The target is a putative endoribonuclease L-PSP from Bacillus, or possibly one domain of it.

Target sequence: MESIFEAGNLKSNGHYALAVIHQNTVYVSGQFAIDPITQEKKFGTIEEETLQVLSNIEYILKKAGSHKGKILKITLYLHDINLLDRVDNVCQGFFHDYRPARSVVSTTELHYGFQVEIEAIASL

The site is made mostly of loops, and a helical minibinder of 63 residues lies against it.

Starting binder: MLTKRQVRRILRRYKRRLRRLDRLDRAAIRAGDPRAEVYQAQMWALLRRARRLAARYGLDAFQ

Co-folded model of the target and the binder:
Amino acid sequence: MESIFEAGNLKSNGHYALAVIHQNTVYVSGQFAIDPITQEKKFGTIEEETLQVLSNIEYILKKAGSHKGKILKITLYLHDINLLDRVDNVCQGFFHDYRPARSVVSTTELHYGFQVEIEAIASL
Amino acid sequence: MLTKRQVRRILRRYKRRLRRLDRLDRAAIRAGDPRAEVYQAQMWALLRRARRLAARYGLDAFQ
Repeated sequence: MESIFEAGNLKSNGHYALAVIHQNTVYVSGQFAIDPITQEKKFGTIEEETLQVLSNIEYILKKAGSHKGKILKITLYLHDINLLDRVDNVCQGFFHDYRPARSVVSTTELHYGFQVEIEAIASL
Repeated sequence: MLTKRQVRRILRRYKRRLRRLDRLDRAAIRAGDPRAEVYQAQMWALLRRARRLAARYGLDAFQ
């Protein structure tokens, strides 16, 4: 079992890894719209935040030796379920013809006040 | 009652303030300064206010 605590300037800031690799599978911790180089919190439209989150997942996957085409499942955490159609449009542009398994969860508050958080499970 | 244009102006001001708080938070984290927690709390409160205001007028908080 291998743990990833840093990817670029993204770092775990608590008792968790950014990702864990076990038995040819990558478990990516929930991501927020934080720039992986500057560490700036990229508060924006739901489209801007979602794209940054997906890009961060891809960045962590590449560090783990995987890529977005290997994502098996994503879980979307939304503070407002009415944002789903707009998030789905971003996912469509990001994945094109590929459709990972997906769950959507409506939450109250997300960390730092972001609108979306996404976690992922991928193969190597 | 405010117009949508007036609300967008207020939300832009909140966004500028959020960017400033984020810079302070990141600098505090690098320095090990416990004020990081204060800046994070201030950002969270300001985001809640911005989203509540935007929702009342059918707007995105951070366009």

One stretch of the target presents Lys41 and Phe43, another runs from Glu109 to Gln115, and a helix contributes Arg86. All structures and binding effects described here come from computation rather than experiment. Each round edits the running best, initially the starting binder.

## Round 1: Position 51

What comes of changing Arg51 to Thr in the binder's second helix? Binding is predicted to diminish sharply. The arginine hydrogen-bonds to the backbone of target Gly113 and rests against Gln115. Threonine is probably too short to do either, though the variant cannot be placed reliably on the target.

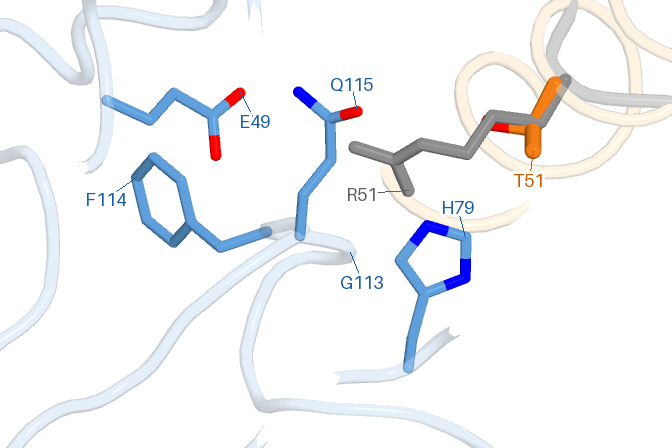
Arg51 to Thr, overlaid on the earlier pose, with the old side chain gray, the new one orange and target residues including Gly113 and Gln115 blue. Each close-up shows one of several predicted models, with close polar atoms joined by dashes; the text goes by what most predictions agree on, which may be fewer bonds.

## Round 2: Positions 22, 26 and 44

How do Asp22 to His, Arg26 to Ser and Trp44 to Asn fare together? They are predicted to be strongly deleterious. In the first helix, Asp22 had formed a salt bridge with target Lys41, and Arg26 a hydrogen bond to the backbone of target Thr38. In the second, Trp44 had covered target Glu109 and Tyr112. No dependable binding arrangement emerges, and no single edit can be blamed.

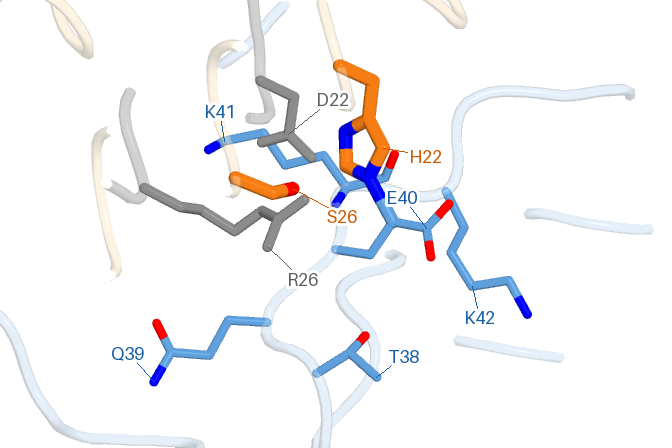
Asp22 to His and Arg26 to Ser, with target Thr38 through Lys42.

## Round 3: Position 44

What about Trp44 to Arg alone? The modelled interface improves greatly, making this the running best. Arginine lies against target Glu109 and Tyr112 as tryptophan did, and adds a salt bridge to Glu109. Offering both packing and a complementary charge plausibly outweighs a lost contact between binder Phe62 and target Phe43.

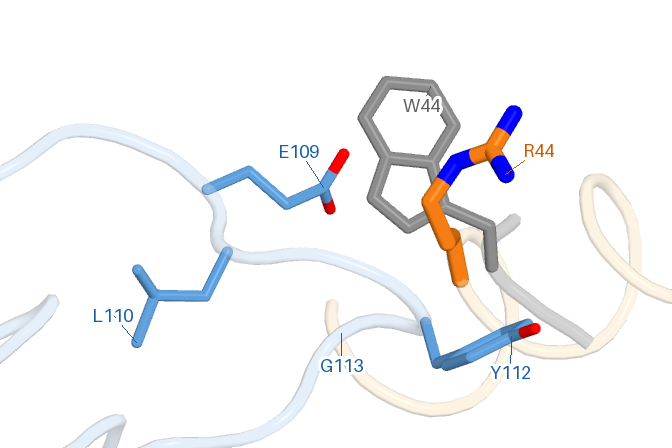
Trp44 to Arg, with target Glu109 and Tyr112.

## Round 4: Position 47

Does Leu47 to Phe suit the second helix? It is predicted to diminish binding severely, so leucine stays. Leucine sits against target Phe43 and Gly113, whereas the ring meets Gly113 and Gln115. Binder Arg44 also loses its salt bridge, and binder Arg26 leaves target Glu40. The larger side chain may fit this space poorly.

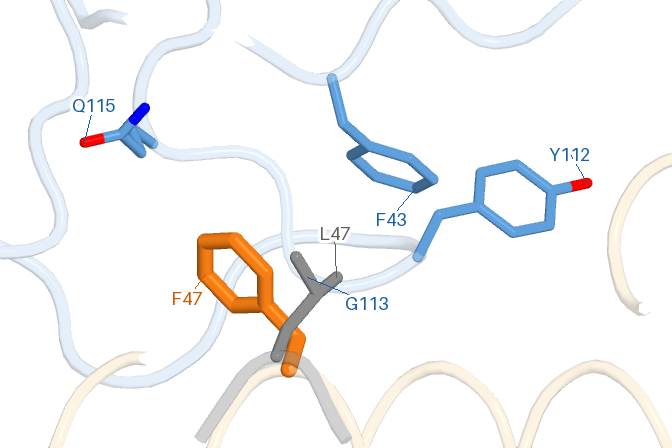
Leu47 to Phe, with target Phe43, Gly113 and Gln115.

## Round 5: Position 48

One residue along, what does Arg48 to Tyr do? The modelled interface deteriorates, and the edit is dropped. Arginine's salt bridge to target Glu109 gives way to a tyrosine with no lasting target contact, while binder Arg44 slips off target Tyr112. Losing the charge pair is a likely cause.

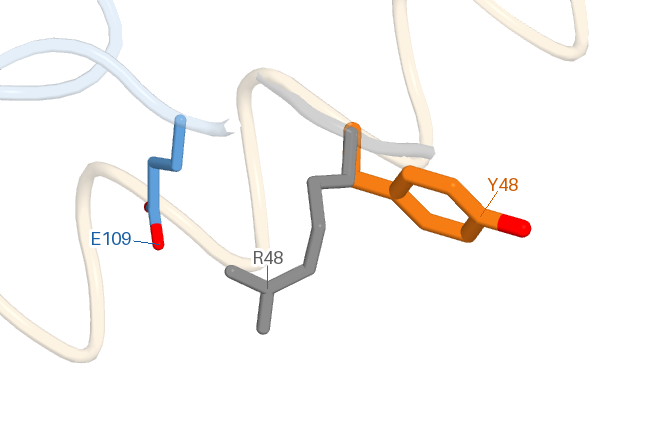
Arg48 to Tyr, with target Glu109.

## Round 6: Position 25

How does the first helix take Asp25 to Asn? The edit is predicted to be deleterious and is not kept. Aspartate forms a salt bridge with target Lys41, while asparagine only grazes Lys41 and Tyr112. The two are similar in size, which points to charge, although binder Arg44 also loses touch with target Tyr112.

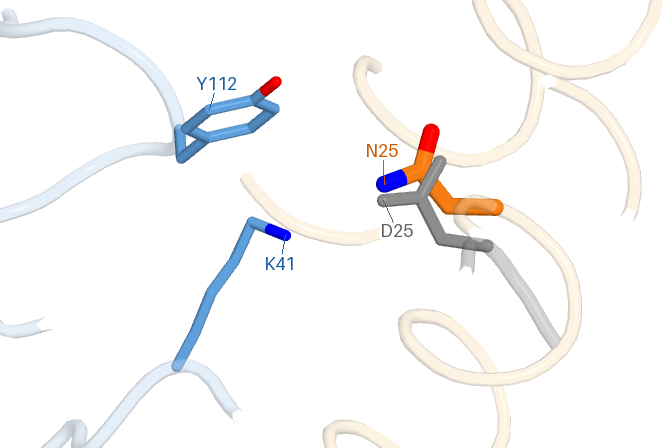
Asp25 to Asn, with target Lys41 and Tyr112.

## Round 7: Positions 44, 51 and 60

What follows from Arg44 to Gly, Arg51 to Lys and Asp60 to Ser? Predicted binding diminishes steeply, and the running best stands. Both arginines had engaged the target's Glu109 to Gln115 loop, and Asp60, in the binder's tail, had paired with target Arg86. The variant's placement is too uncertain to show which loss matters.

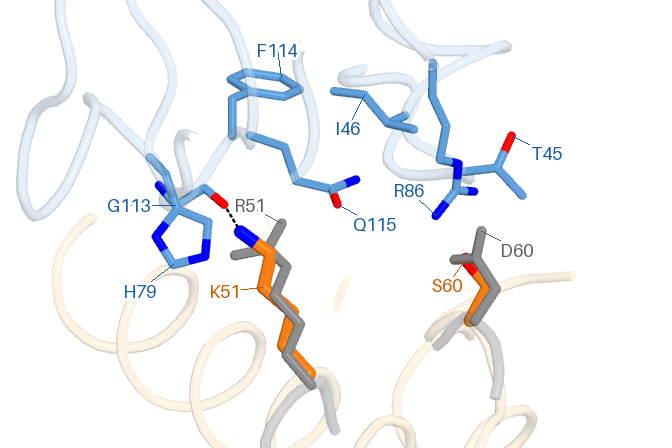
Arg51 to Lys and Asp60 to Ser, with target Thr45, Arg86, Gly113 and Gln115.

## Round 8: Position 25

What happens with Asp25 to Leu? The modelled interface deteriorates, so aspartate remains. Leucine only brushes target Lys41 and Tyr112 and cannot form the salt bridge. Binder Arg26, Met43 and Arg44 lose some packing too. As with asparagine, the missing negative charge seems to be the problem.

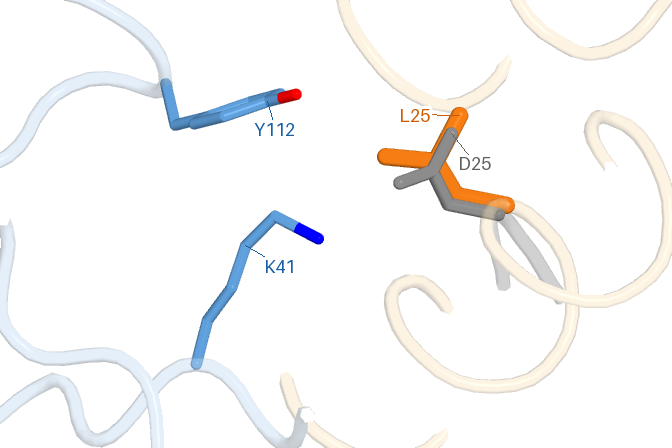
Asp25 to Leu, with target Lys41 and Tyr112.

## Round 9: Position 26

Does Arg26 to Asn make a difference? It is predicted to be neutral and is not adopted. Arginine's packing against target Gln39 and Glu40 is exchanged for hydrogen bonds to Lys41 and the Gln39 backbone, apparently an even trade.

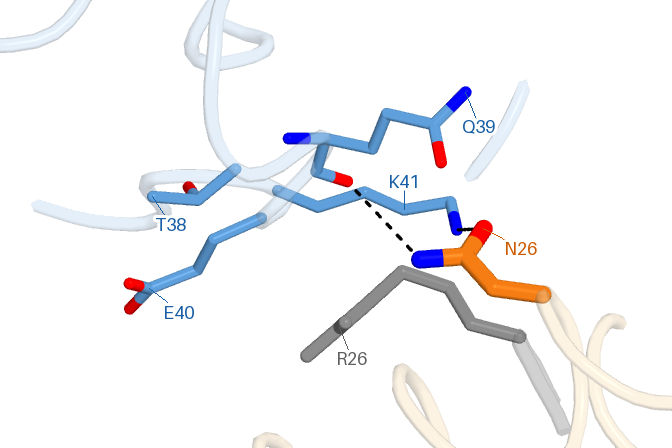
Arg26 to Asn, with target Gln39, Glu40 and Lys41.

## Round 10: Position 19

What does a charge reversal in the first helix, Arg19 to Glu, bring? Predicted binding is essentially unchanged, and arginine stays. It only skims target Glu40, and glutamate finds no consistent partner, suggesting a peripheral position. Binder Arg44 loses its contact with target Tyr112 here too, so that loss need not be costly.

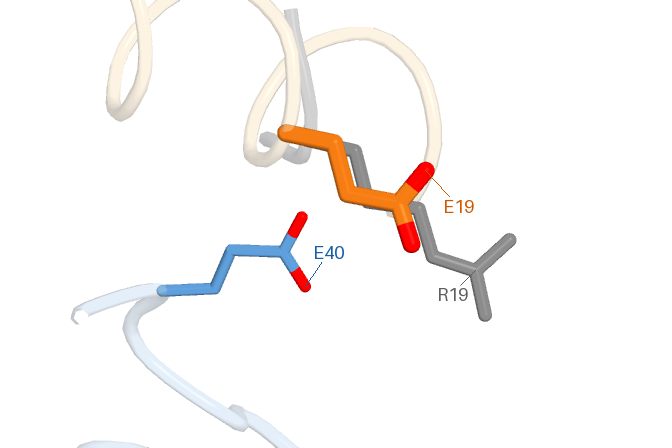
Arg19 to Glu, with target Glu40.

## Round 11: Positions 22, 51 and 62

How about combining Asp22 to Glu, Arg51 to Asn and Phe62 to Leu? The set is predicted to be highly deleterious and is discarded. Asp22 had held target Lys41 by both backbone and side chain, Arg51 had bonded to target Gly113, and Phe62 had rested on target Gly44. Without a trustworthy model of the complex, the contacts cannot apportion the damage.

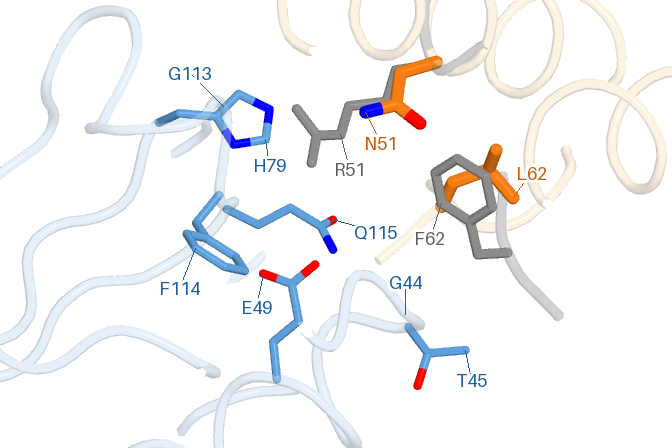
Arg51 to Asn and Phe62 to Leu, overlaid on the earlier pose, with target Gly44, Thr45, Gly113 and Gln115.

## Round 12: Position 47

Where does Leu47 to Asn lead? It is predicted to boost binding and joins Arg44 in the running best. Asparagine preserves leucine's contacts with target Phe43 and Gly113 and adds a hydrogen bond to the Tyr112 backbone. A compact amide probably suits this spot because it can pair with the loop backbone without phenylalanine's bulk.

Elsewhere, binder Met43 reaches target Tyr112 and binder Phe62 regains target Phe43. Binder Arg44 loses its salt bridge, so that loss alone is unlikely to explain round 4.

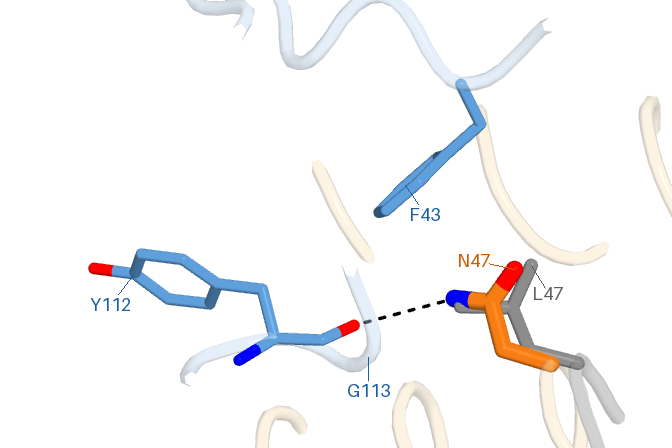
Leu47 to Asn, with target Phe43, Tyr112 and Gly113.

## Round 13: Position 26

With Asn47 in the binder, how does Arg26 to Asn behave? The prediction is again neutral, and arginine is retained. It lies against target Gln39 but near the like charge of Lys41. Asparagine removes that possible repulsion and hydrogen-bonds to both, while binder Arg51 loses contact with target His79. These effects may cancel.

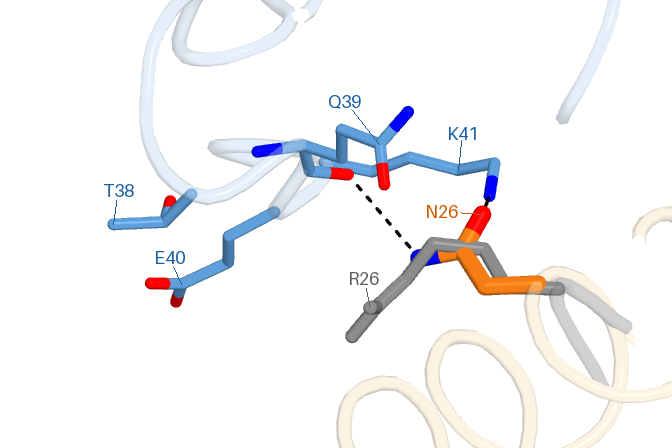
Arg26 to Asn, with target Thr38 through Lys41.

## Round 14: Positions 25, 60 and 63

What is the effect of Asp25 to Glu, Asp60 to Glu and Gln63 to Glu? Together they are predicted to be beneficial, and all enter the running best. Glu25 keeps the salt bridge to target Lys41, Glu60 still meets target Thr45 and pairs with Arg86, and position 63 still only grazes target Thr45. These unchanged contacts do not explain the gain or single out an edit.

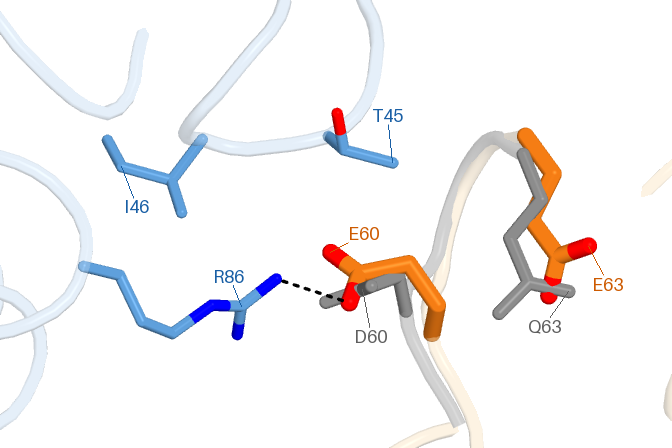
Asp60 to Glu and Gln63 to Glu, with target Thr45, Ile46 and Arg86.

## Round 15: Position 62

How does the binder's tail respond to Phe62 to Asp? Binding is predicted to diminish, so phenylalanine stays. It rests on target Gly44 and shares a backbone hydrogen bond with Thr45. Aspartate contacts both and still bonds to that backbone, but brings a negative charge close to target Glu48. Repulsion, or the loss of the nonpolar ring, may be responsible.

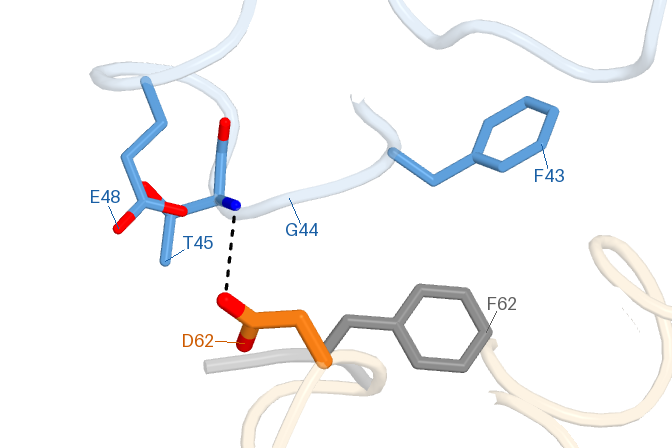
Phe62 to Asp, with target Gly44, Thr45 and Glu48.

## Round 16: Positions 15, 44 and 51

What do Lys15 to Phe, Arg44 to Lys and Arg51 to Leu add up to? The modelled interface deteriorates, and none is kept. Phe15, in the first helix, settles against target Phe43, which lysine had hardly reached, and Lys44 maintains arginine's contacts. Leu51 touches target His79 and Gln115 but gives up the hydrogen bond to Gly113. That loss is a reasonable suspect, though it is not isolated here.

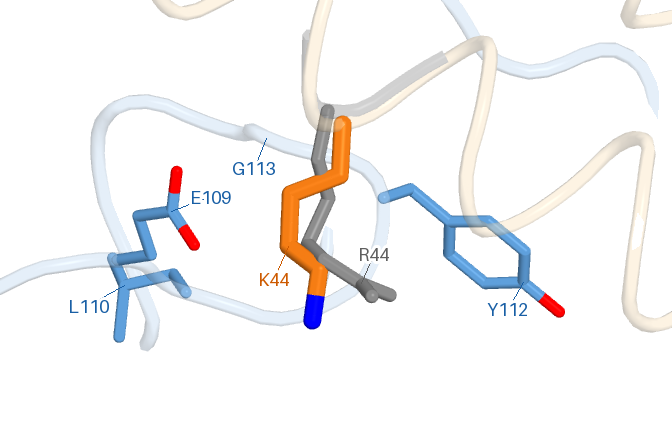
Arg44 to Lys, with target Glu109 and Tyr112.

## What the target wants

The best design overall comes from round 14 and carries Trp44 to Arg, Leu47 to Asn, Asp25 to Glu, Asp60 to Glu and Gln63 to Glu. Its interface is confidently modelled, and it is predicted to bind far better than the start.

Final binder: MLTKRQVRRILRRYKRRLRRLDRLERAAIRAGDPRAEVYQAQMRALNRRARRLAARYGLEAFE

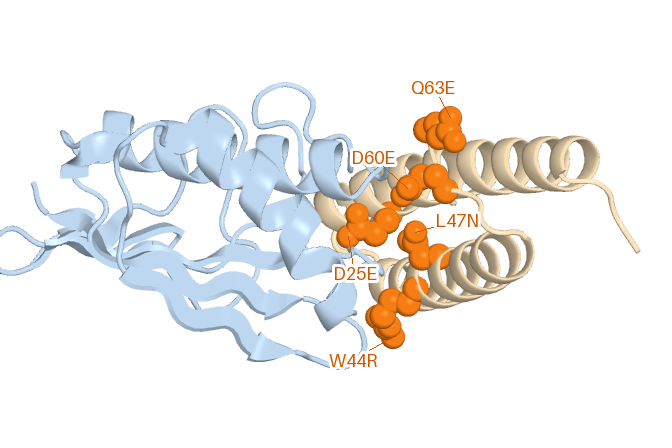
The final complex, with the target pale blue, the binder pale orange and side chains that differ from the start as orange spheres.

Facing the target's Glu109 to Gln115 loop, the predictions favor arginine at binder positions 44, 48 and 51. The first lies along target Glu109 and Tyr112, the second pairs with Glu109, and the third reaches the Gly113 backbone. Between them, position 47 does best with a compact hydrogen-bonding side chain, asparagine.

Opposite target Lys41, the predictions favor an acid at binder position 25. The best model also has binder Asp22 holding that lysine, Glu60 paired with target Arg86, and Leu18 and Met43 against target Phe43, though none of these is tested alone. Binder positions 19 and 26 tolerate the single edits tried.

In the binder, the predictions argue against shortening Arg51, placing an aromatic ring at 47 or 48, removing the charge at 25, or replacing Phe62 with an acid near target Glu48.